User: The target is a Gcp-like domain-containing protein from Candidatus Falkowbacteria.

Target sequence: MNLVIATENNKYFAVGLGGRKLQSFEILEERYQQSERLLDEIEKIIKKDKNELSDLGRIIVVIGPGDFSALRIGVATANALAYSLGIEVVGVRLNTWWLYLSYEQRLKKVWKVGLRQAQADTSKVKWVEPEYGREPNIG

Starting antibody Fv, with heavy (HC) and light (LC) chains each numbered sequentially: VH: QVQLKESGPGLVAPSQSLSITCTVSGFKHIFGKDNWVRQPPGKGLEWLGMIEAKGKTTYNSALKSRLSISKDNSKSQVFLKMNSLHTDDTARYYCARALLFVMKYWGQGTTLTVSS VL: DIQMTQSPASLSASVGETVTITCRASGNIRNIFAWYQQKQGKSPQLLVYYASILKDGVPSRFSGSGSGTQYSLKINSLQPEDFGSYYCQHDVGGLWTFGGGTKLEIK

Co-folded model of the target and the binder:
Amino acid sequence: MNLVIATENNKYFAVGLGGRKLQSFEILEERYQQSERLLDEIEKIIKKDKNELSDLGRIIVVIGPGDFSALRIGVATANALAYSLGIEVVGVRLNTWWLYLSYEQRLKKVWKVGLRQAQADTSKVKWVEPEYGREPNIG
Amino acid sequence: QVQLKESGPGLVAPSQSLSITCTVSGFKHIFGKDNWVRQPPGKGLEWLGMIEAKGKTTYNSALKSRLSISKDNSKSQVFLKMNSLHTDDTARYYCARALLFVMKYWGQGTTLTVSS
Amino acid sequence: DIQMTQSPASLSASVGETVTITCRASGNIRNIFAWYQQKQGKSPQLLVYYASILKDGVPSRFSGSGSGTQYSLKINSLQPEDFGSYYCQHDVGGLWTFGGGTKLEIK
């Protein structure tokens, strides 16, 4: 069972759950208190399909490009869950062309790429970092 | 909104046992952890232990021989029991709910005085 | 068990000053690390989690930094409401440890 988390901007976040295919997902346009709501929506989507937290075997998370603060919330949540459950985490970098897609379609691309990356990478990574093209310009 | 409230005896004699109750209200997270933390007068915070949603407990190694944490999900209550009290156990006792690795929600605390 | 050494134990500063509080861990804690503020007579409150992420509503004059074994909380341009006690905290393997605390007092 895989969980996907996307928080690349402060206009929305998305969570999804499934096996080989993305079965269930939620797109939420919440501009504040993302970290509190993210955990609630993860619990909701797991219970929606009558799954348990222990059914998770992998977390897929968007690592960028995007808003620094928003990305850190999603990546930190994914890392903490993976650590707590003893499961792997896979970081997915957004393709520039995906930024023209709807949030739903973008999440499906992240899902497909994340699964492909997990199958190709045998390292079983338990921790990821957000990726920035360059350091923030601090005036 | 998650709220926590501690209730306890206030004053207990040395060598006796303490029992403090934390009543938790609001929505539940399946990975929430309920923690006990104490603070002696004028001193810092000391983590005592926690209980996970499924009932697994973990204790501060220095105190674990005297501690017991349990819960009653039907009453939304978490219990701290501490045996063989000493005057050094005088402190304000907090319950706190952690989301993953952060104690996001804290009760107001309840004061325990251990005195003859 | 991983030990936390928080410094300084107390600090006097004036409104408008910048201060830094540090915590050093005896082993790598992989940024599973938080800062709490406790005002006199109140419960602790979360300020910073995962070493550098501000909790919603915390003023931007607060910032957390660090990695591995050394972590810092910086408060720029102190305000009257910032005086109180500060604690670092980590979780490794389900064992939670607080730093010894820093009492921040008005000069």

All structures and binding effects here are model predictions, not experimental findings.

Weaker or stronger: the mutant with HC G32Q, LC R30Y and LC S52N?

Expert: HC G32 has no steady contact, LC R30 in CDR-L1 grazes target W127, and LC S52 in CDR-L2 hydrogen-bonds to target R72 through backbone and side chain. The mutant is predicted to be much stronger and becomes the parent. LC Y30 rests against W127, LC N52 keeps only the backbone bond, and HC Q32 stays unengaged. Aromatic packing may explain the gain, though no swap is isolated.

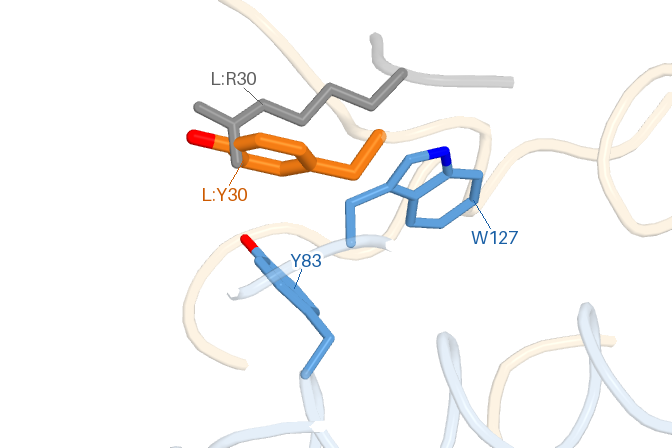
LC R30Y beside target Y83 and W127, with the old side chain gray, the new orange and target residues blue. In every panel, a dashed line is a polar contact in that particular model; the text goes by what most predictions agree on, which may be fewer bonds.

User: Say whether LC Y50W, N52E and V92L hurt or help.

Expert: LC Y50 in CDR-L2 covers target A76, T77 and A80, LC N52 bonds to target R72, and LC V92 brushes target Y83. The swaps hurt predicted binding. LC E52 forms a salt bridge with R72 and LC L92 meets Y83, but LC W50 trades A80 for target S35, and LC G93 loses its backbone bond to Y83. Tryptophan may fit this patch of small residues poorly.

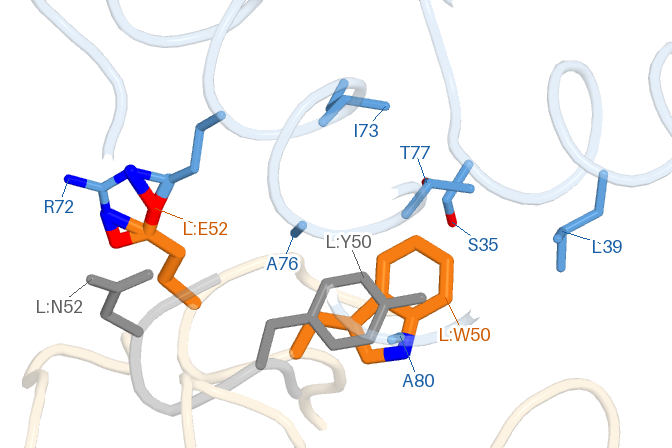
LC Y50W and N52E with target S35, R72, A76, T77 and A80.

User: Are HC H29S and E52D a gain or a loss?

Expert: HC H29 in CDR-H1 touches target L39 and E43 and hydrogen-bonds to D40; HC E52 has no steady partner. Seemingly a gain in the predictions, so both carry forward. HC S29 bonds to E43, HC D52 stays unengaged, and HC L99 now reaches target E36. A small hydroxyl may suit this acidic stretch.

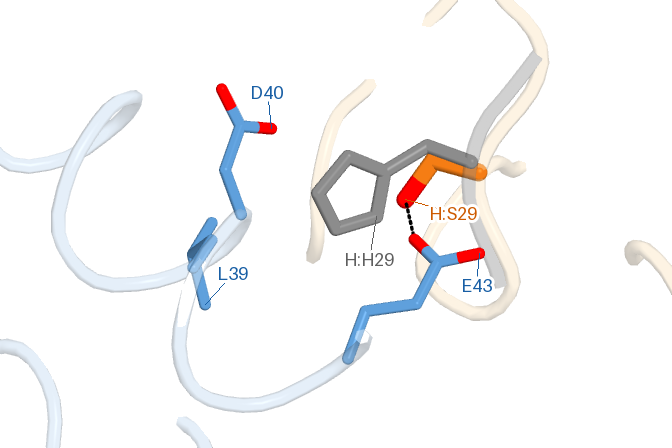
HC H29S with target L39, D40 and E43.

User: Is the mutant with HC L99Y, LC N31V and LC I32W worth pursuing?

Expert: HC L99 in CDR-H3 contacts target E36; in CDR-L1, LC N31 meets target W127 and LC I32 meets target A80 and Y83. No, it is predicted to bind worse. HC Y99 only skims target L39, and LC V31 keeps W127. LC W32 adds target N79 and W127, but LC Y49 and Y50 lose packing, suggesting that the larger ring crowds its neighbours.

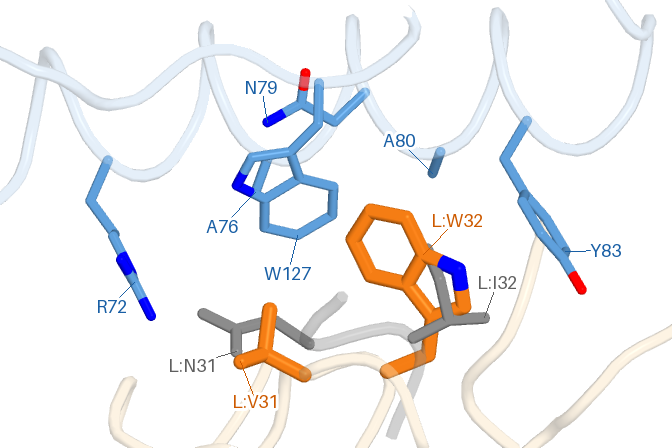
LC I32W and N31V with target N79, A80, Y83 and W127.

User: Categorise HC K104R with LC N31K and F33L: affinity-enhancing, reducing or neutral.

Expert: HC K104 in CDR-H3 forms a salt bridge with target E36, LC N31 touches target W127, and LC F33 has no lasting contact. Affinity-enhancing, as modelled, and this is the new parent. HC R104 keeps the bridge and adds packing on E36. LC K31 keeps W127 and pairs with target E129, while LC L33 remains uninvolved. Better charge pairing is a plausible cause.

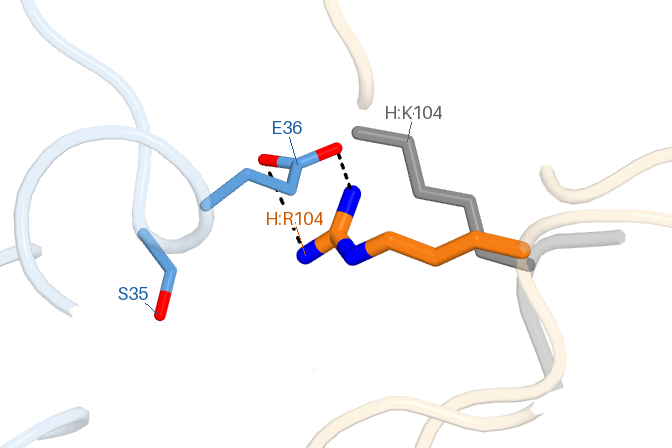
HC K104R with target S35 and E36.

User: What happens with HC L100P and R104F plus LC Y49D and I53P?

Expert: HC L100 in CDR-H3 nestles against target L39, A80 and L81, and HC R104 pairs with target E36. Framework LC Y49 hydrogen-bonds to target Q34 and S35, and LC I53 lies on target R72 and I73. Predicted binding gets far weaker, and the pose shifts. HC P100 loses A80, HC F104 disengages, LC D49 only grazes R72, and LC P53 loses I73. Lost polar bonds and proline-distorted loops could both contribute.

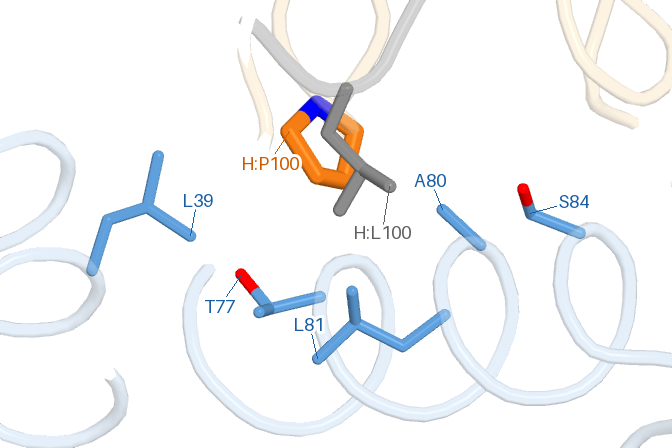
HC L100P with target L39, A80 and L81.

User: Weaker or stronger: HC L100V and R104K with LC N52S?

Expert: HC L100 contacts target L39, A80 and L81, HC R104 target E36, and LC N52 target R72. Weaker, by prediction. The replacements keep those partners, although LC S52 bonds through its side chain instead of its backbone. Elsewhere, HC F101 loses target Y83 and S84, and LC Y50 loses A80. The shorter valine may reseat the loop, but the reversions could also matter.

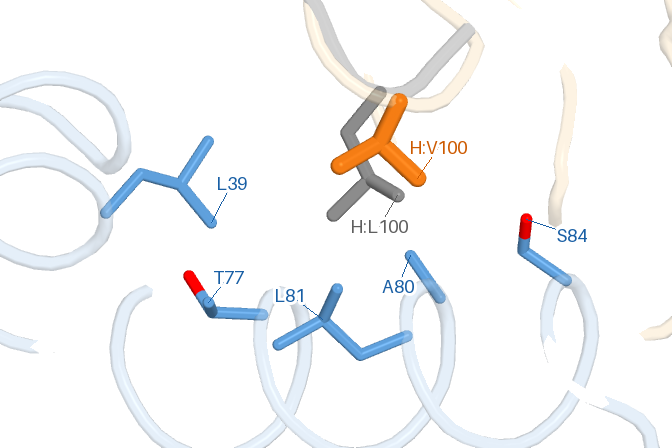
HC L100V with target L39, A80 and L81.

User: Do HC F101L and LC K55R, V92A and W96F hurt or help?

Expert: HC F101 in CDR-H3 covers target A80, Y83 and S84. LC K55 skims target Q34, LC V92 skims Y83, and LC W96 has no steady contact. The swaps help predicted binding and join the parent. HC L101 keeps the same partners, and the LC replacements contact little or nothing. However, LC H90 in CDR-L3 now packs against and hydrogen-bonds to Y83, and HC R104 bonds to target S35. Smaller side chains may let these neighbours settle closer.

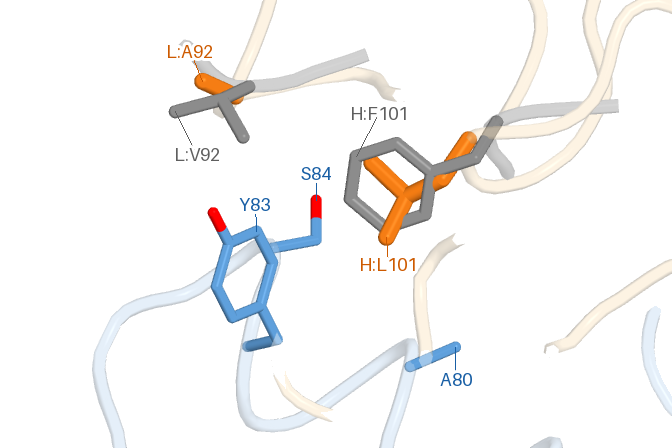
HC F101L and LC V92A with target A80, Y83 and S84.

User: Would you call LC Y30F, Y50H and I53P a gain or a loss?

Expert: LC Y30 now leans on target Y83, LC Y50 on target A76 and A80, and LC I53 on target R72 and I73. Seemingly a loss, as computed. LC F30 and H50 keep their partners, while LC P53 trades I73 for A76. LC N52 loses its backbone bond to R72 and LC Y49 its bond to target Q34, so proline may be bending CDR-L2.

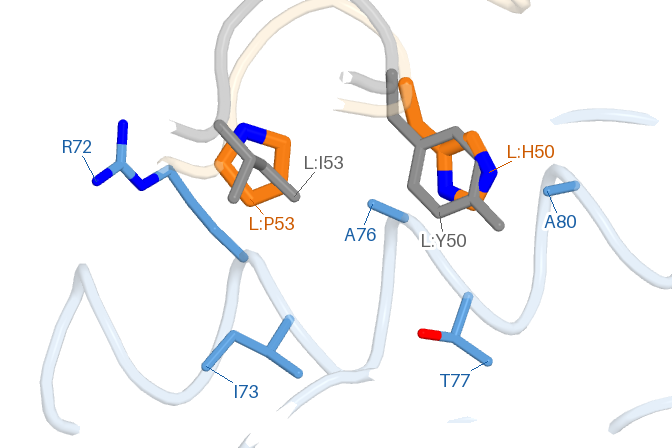
LC Y50H and I53P with target R72, I73, A76 and A80.

User: Are HC F31D and L99Y with LC L54P worth pursuing?

Expert: HC F31 in CDR-H1 sits among target L39, I42, L53 and L81. HC L99 brushes target E36 and L39, and LC L54 brushes target Q34. No, predicted binding is worse. HC Y99 gains packing on L39 and LC P54 on target R72, but HC D31 makes only glancing contacts, and LC H90 releases target Y83. A carboxylate probably suits this hydrophobic patch badly.

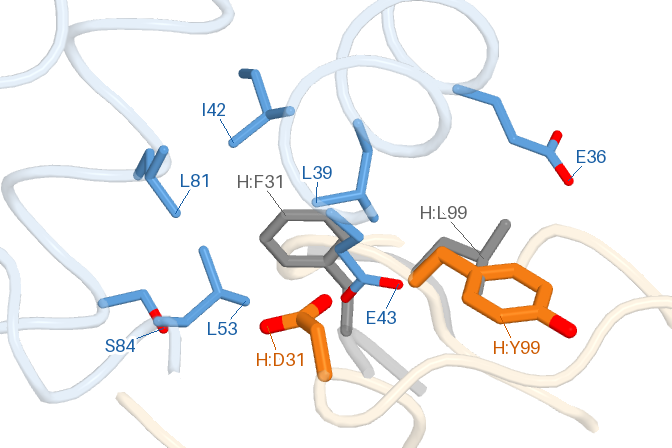
HC F31D and L99Y with target E36, L39, I42, L53 and L81.

User: Categorise HC L99Y and Y105H with LC Y49N: enhancing, reducing or neutral.

Expert: HC L99 and Y105 lightly touch target E36, the former also L39, while LC Y49 bonds to target Q34 and rests on S35. Strongly affinity-reducing, by prediction. HC Y99 skims L39, HC H105 disengages, and LC N49 scarcely reaches S35. Asparagine is probably too short to replace tyrosine, as aspartate may have been earlier.

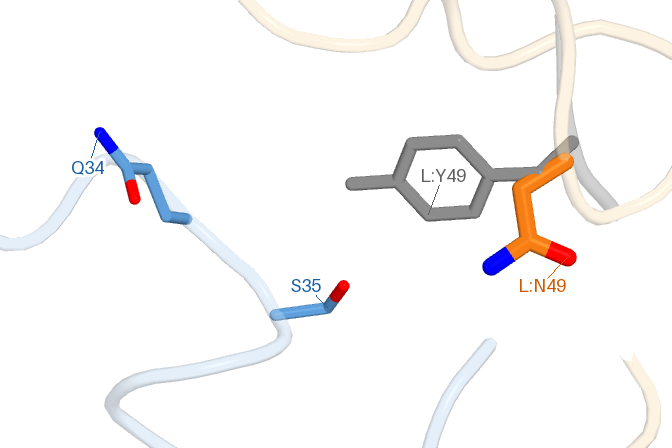
LC Y49N with target Q34 and S35.

User: What happens if we go with HC F31I and LC Y30S, I32H and D56F?

Expert: HC F31 occupies its hydrophobic patch, LC Y30 and I32 meet target Y83, the latter also A80, and LC D56 touches target Q34. Modelled binding gets much weaker. HC I31 loses target I42 and L81, and LC S30 loses contact. LC H32 adds target N79, and LC F56 keeps Q34. Removing the rings at HC 31 and LC 30 likely leaves gaps.

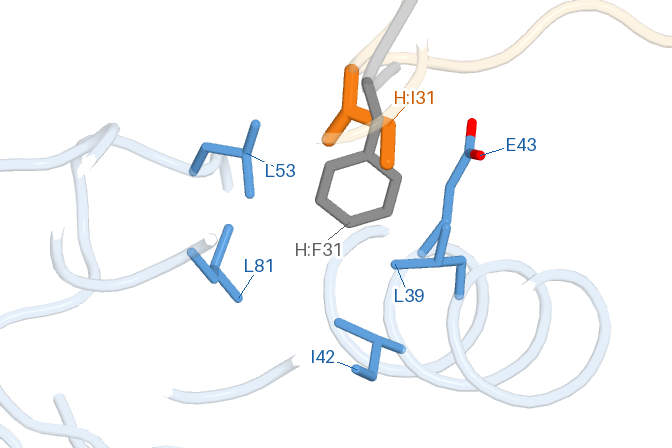
HC F31I with target L39, I42, L53 and L81.

User: Weaker or stronger: HC K28P with LC G94N?

Expert: HC K28 in CDR-H1 grazes target E43, and LC G94 in CDR-L3 has no stable contact. Neither: predicted binding is about the same, so the parent stays. The replacements are equally peripheral, which probably explains the tolerance.

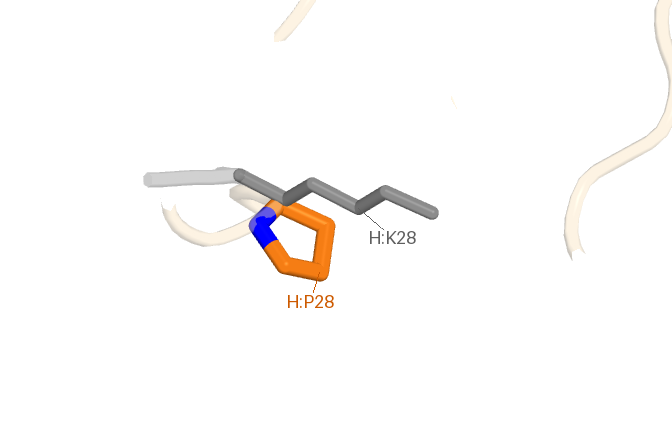
HC K28P, with no target residue near enough to draw.

User: Say whether HC S29P and I30L hurt or help.

Expert: In CDR-H1, HC S29 now only brushes target E43, while HC I30 bonds to it through the backbone and packs against target E43 and L53. The swaps are predicted to hurt. Those contacts persist and HC L30 adds target K47, so local contacts do not explain the result. Farther away, LC H90 loses its hold on target Y83.

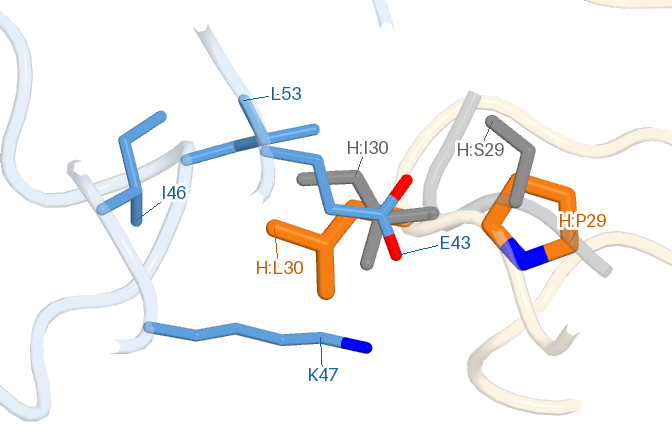
HC I30L and S29P with target E43, I46, K47 and L53.

User: Which design is best overall?

Expert: The current parent, predicted to bind far better than the start, with a confidently modelled interface. It carries HC H29S, G32Q, E52D, F101L and K104R, and LC R30Y, N31K, F33L, S52N, K55R, V92A and W96F.

Its sequence: VH: QVQLKESGPGLVAPSQSLSITCTVSGFKSIFQKDNWVRQPPGKGLEWLGMIDAKGKTTYNSALKSRLSISKDNSKSQVFLKMNSLHTDDTARYYCARALLLVMRYWGQGTTLTVSS VL: DIQMTQSPASLSASVGETVTITCRASGNIYKILAWYQQKQGKSPQLLVYYANILRDGVPSRFSGSGSGTQYSLKINSLQPEDFGSYYCQHDAGGLFTFGGGTKLEIK

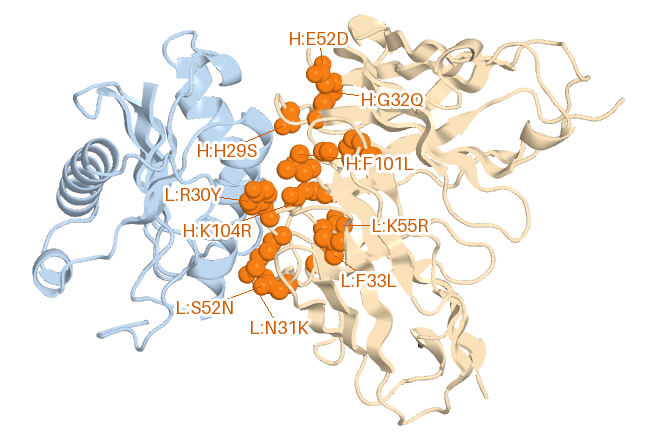
The final complex, with the target pale blue, the binder pale orange and changed side chains as orange spheres.

User: What does this target want from a binder?

Expert: Because swaps come in groups, individual preferences are inferred. The predictions favor a hydrophobic core: phenylalanine at HC 31, isoleucine at HC 30 and leucine at HC 100 over target L39, I42, L53 and L81. Around target A76, A80 and Y83, they favor medium aliphatics at HC 101 and LC 32, tyrosines at LC 30 and 50, and a hydrogen-bonding histidine at LC 90. At the rim, they favor LC Y49 against target Q34 and S35, and basic HC R104, HC K54 and LC K31 opposite target E36, E52 and E129, respectively.

They disfavor shortening HC F31, HC L100 or LC Y49, placing rings at HC 99 or LC 32, and putting proline at LC 53.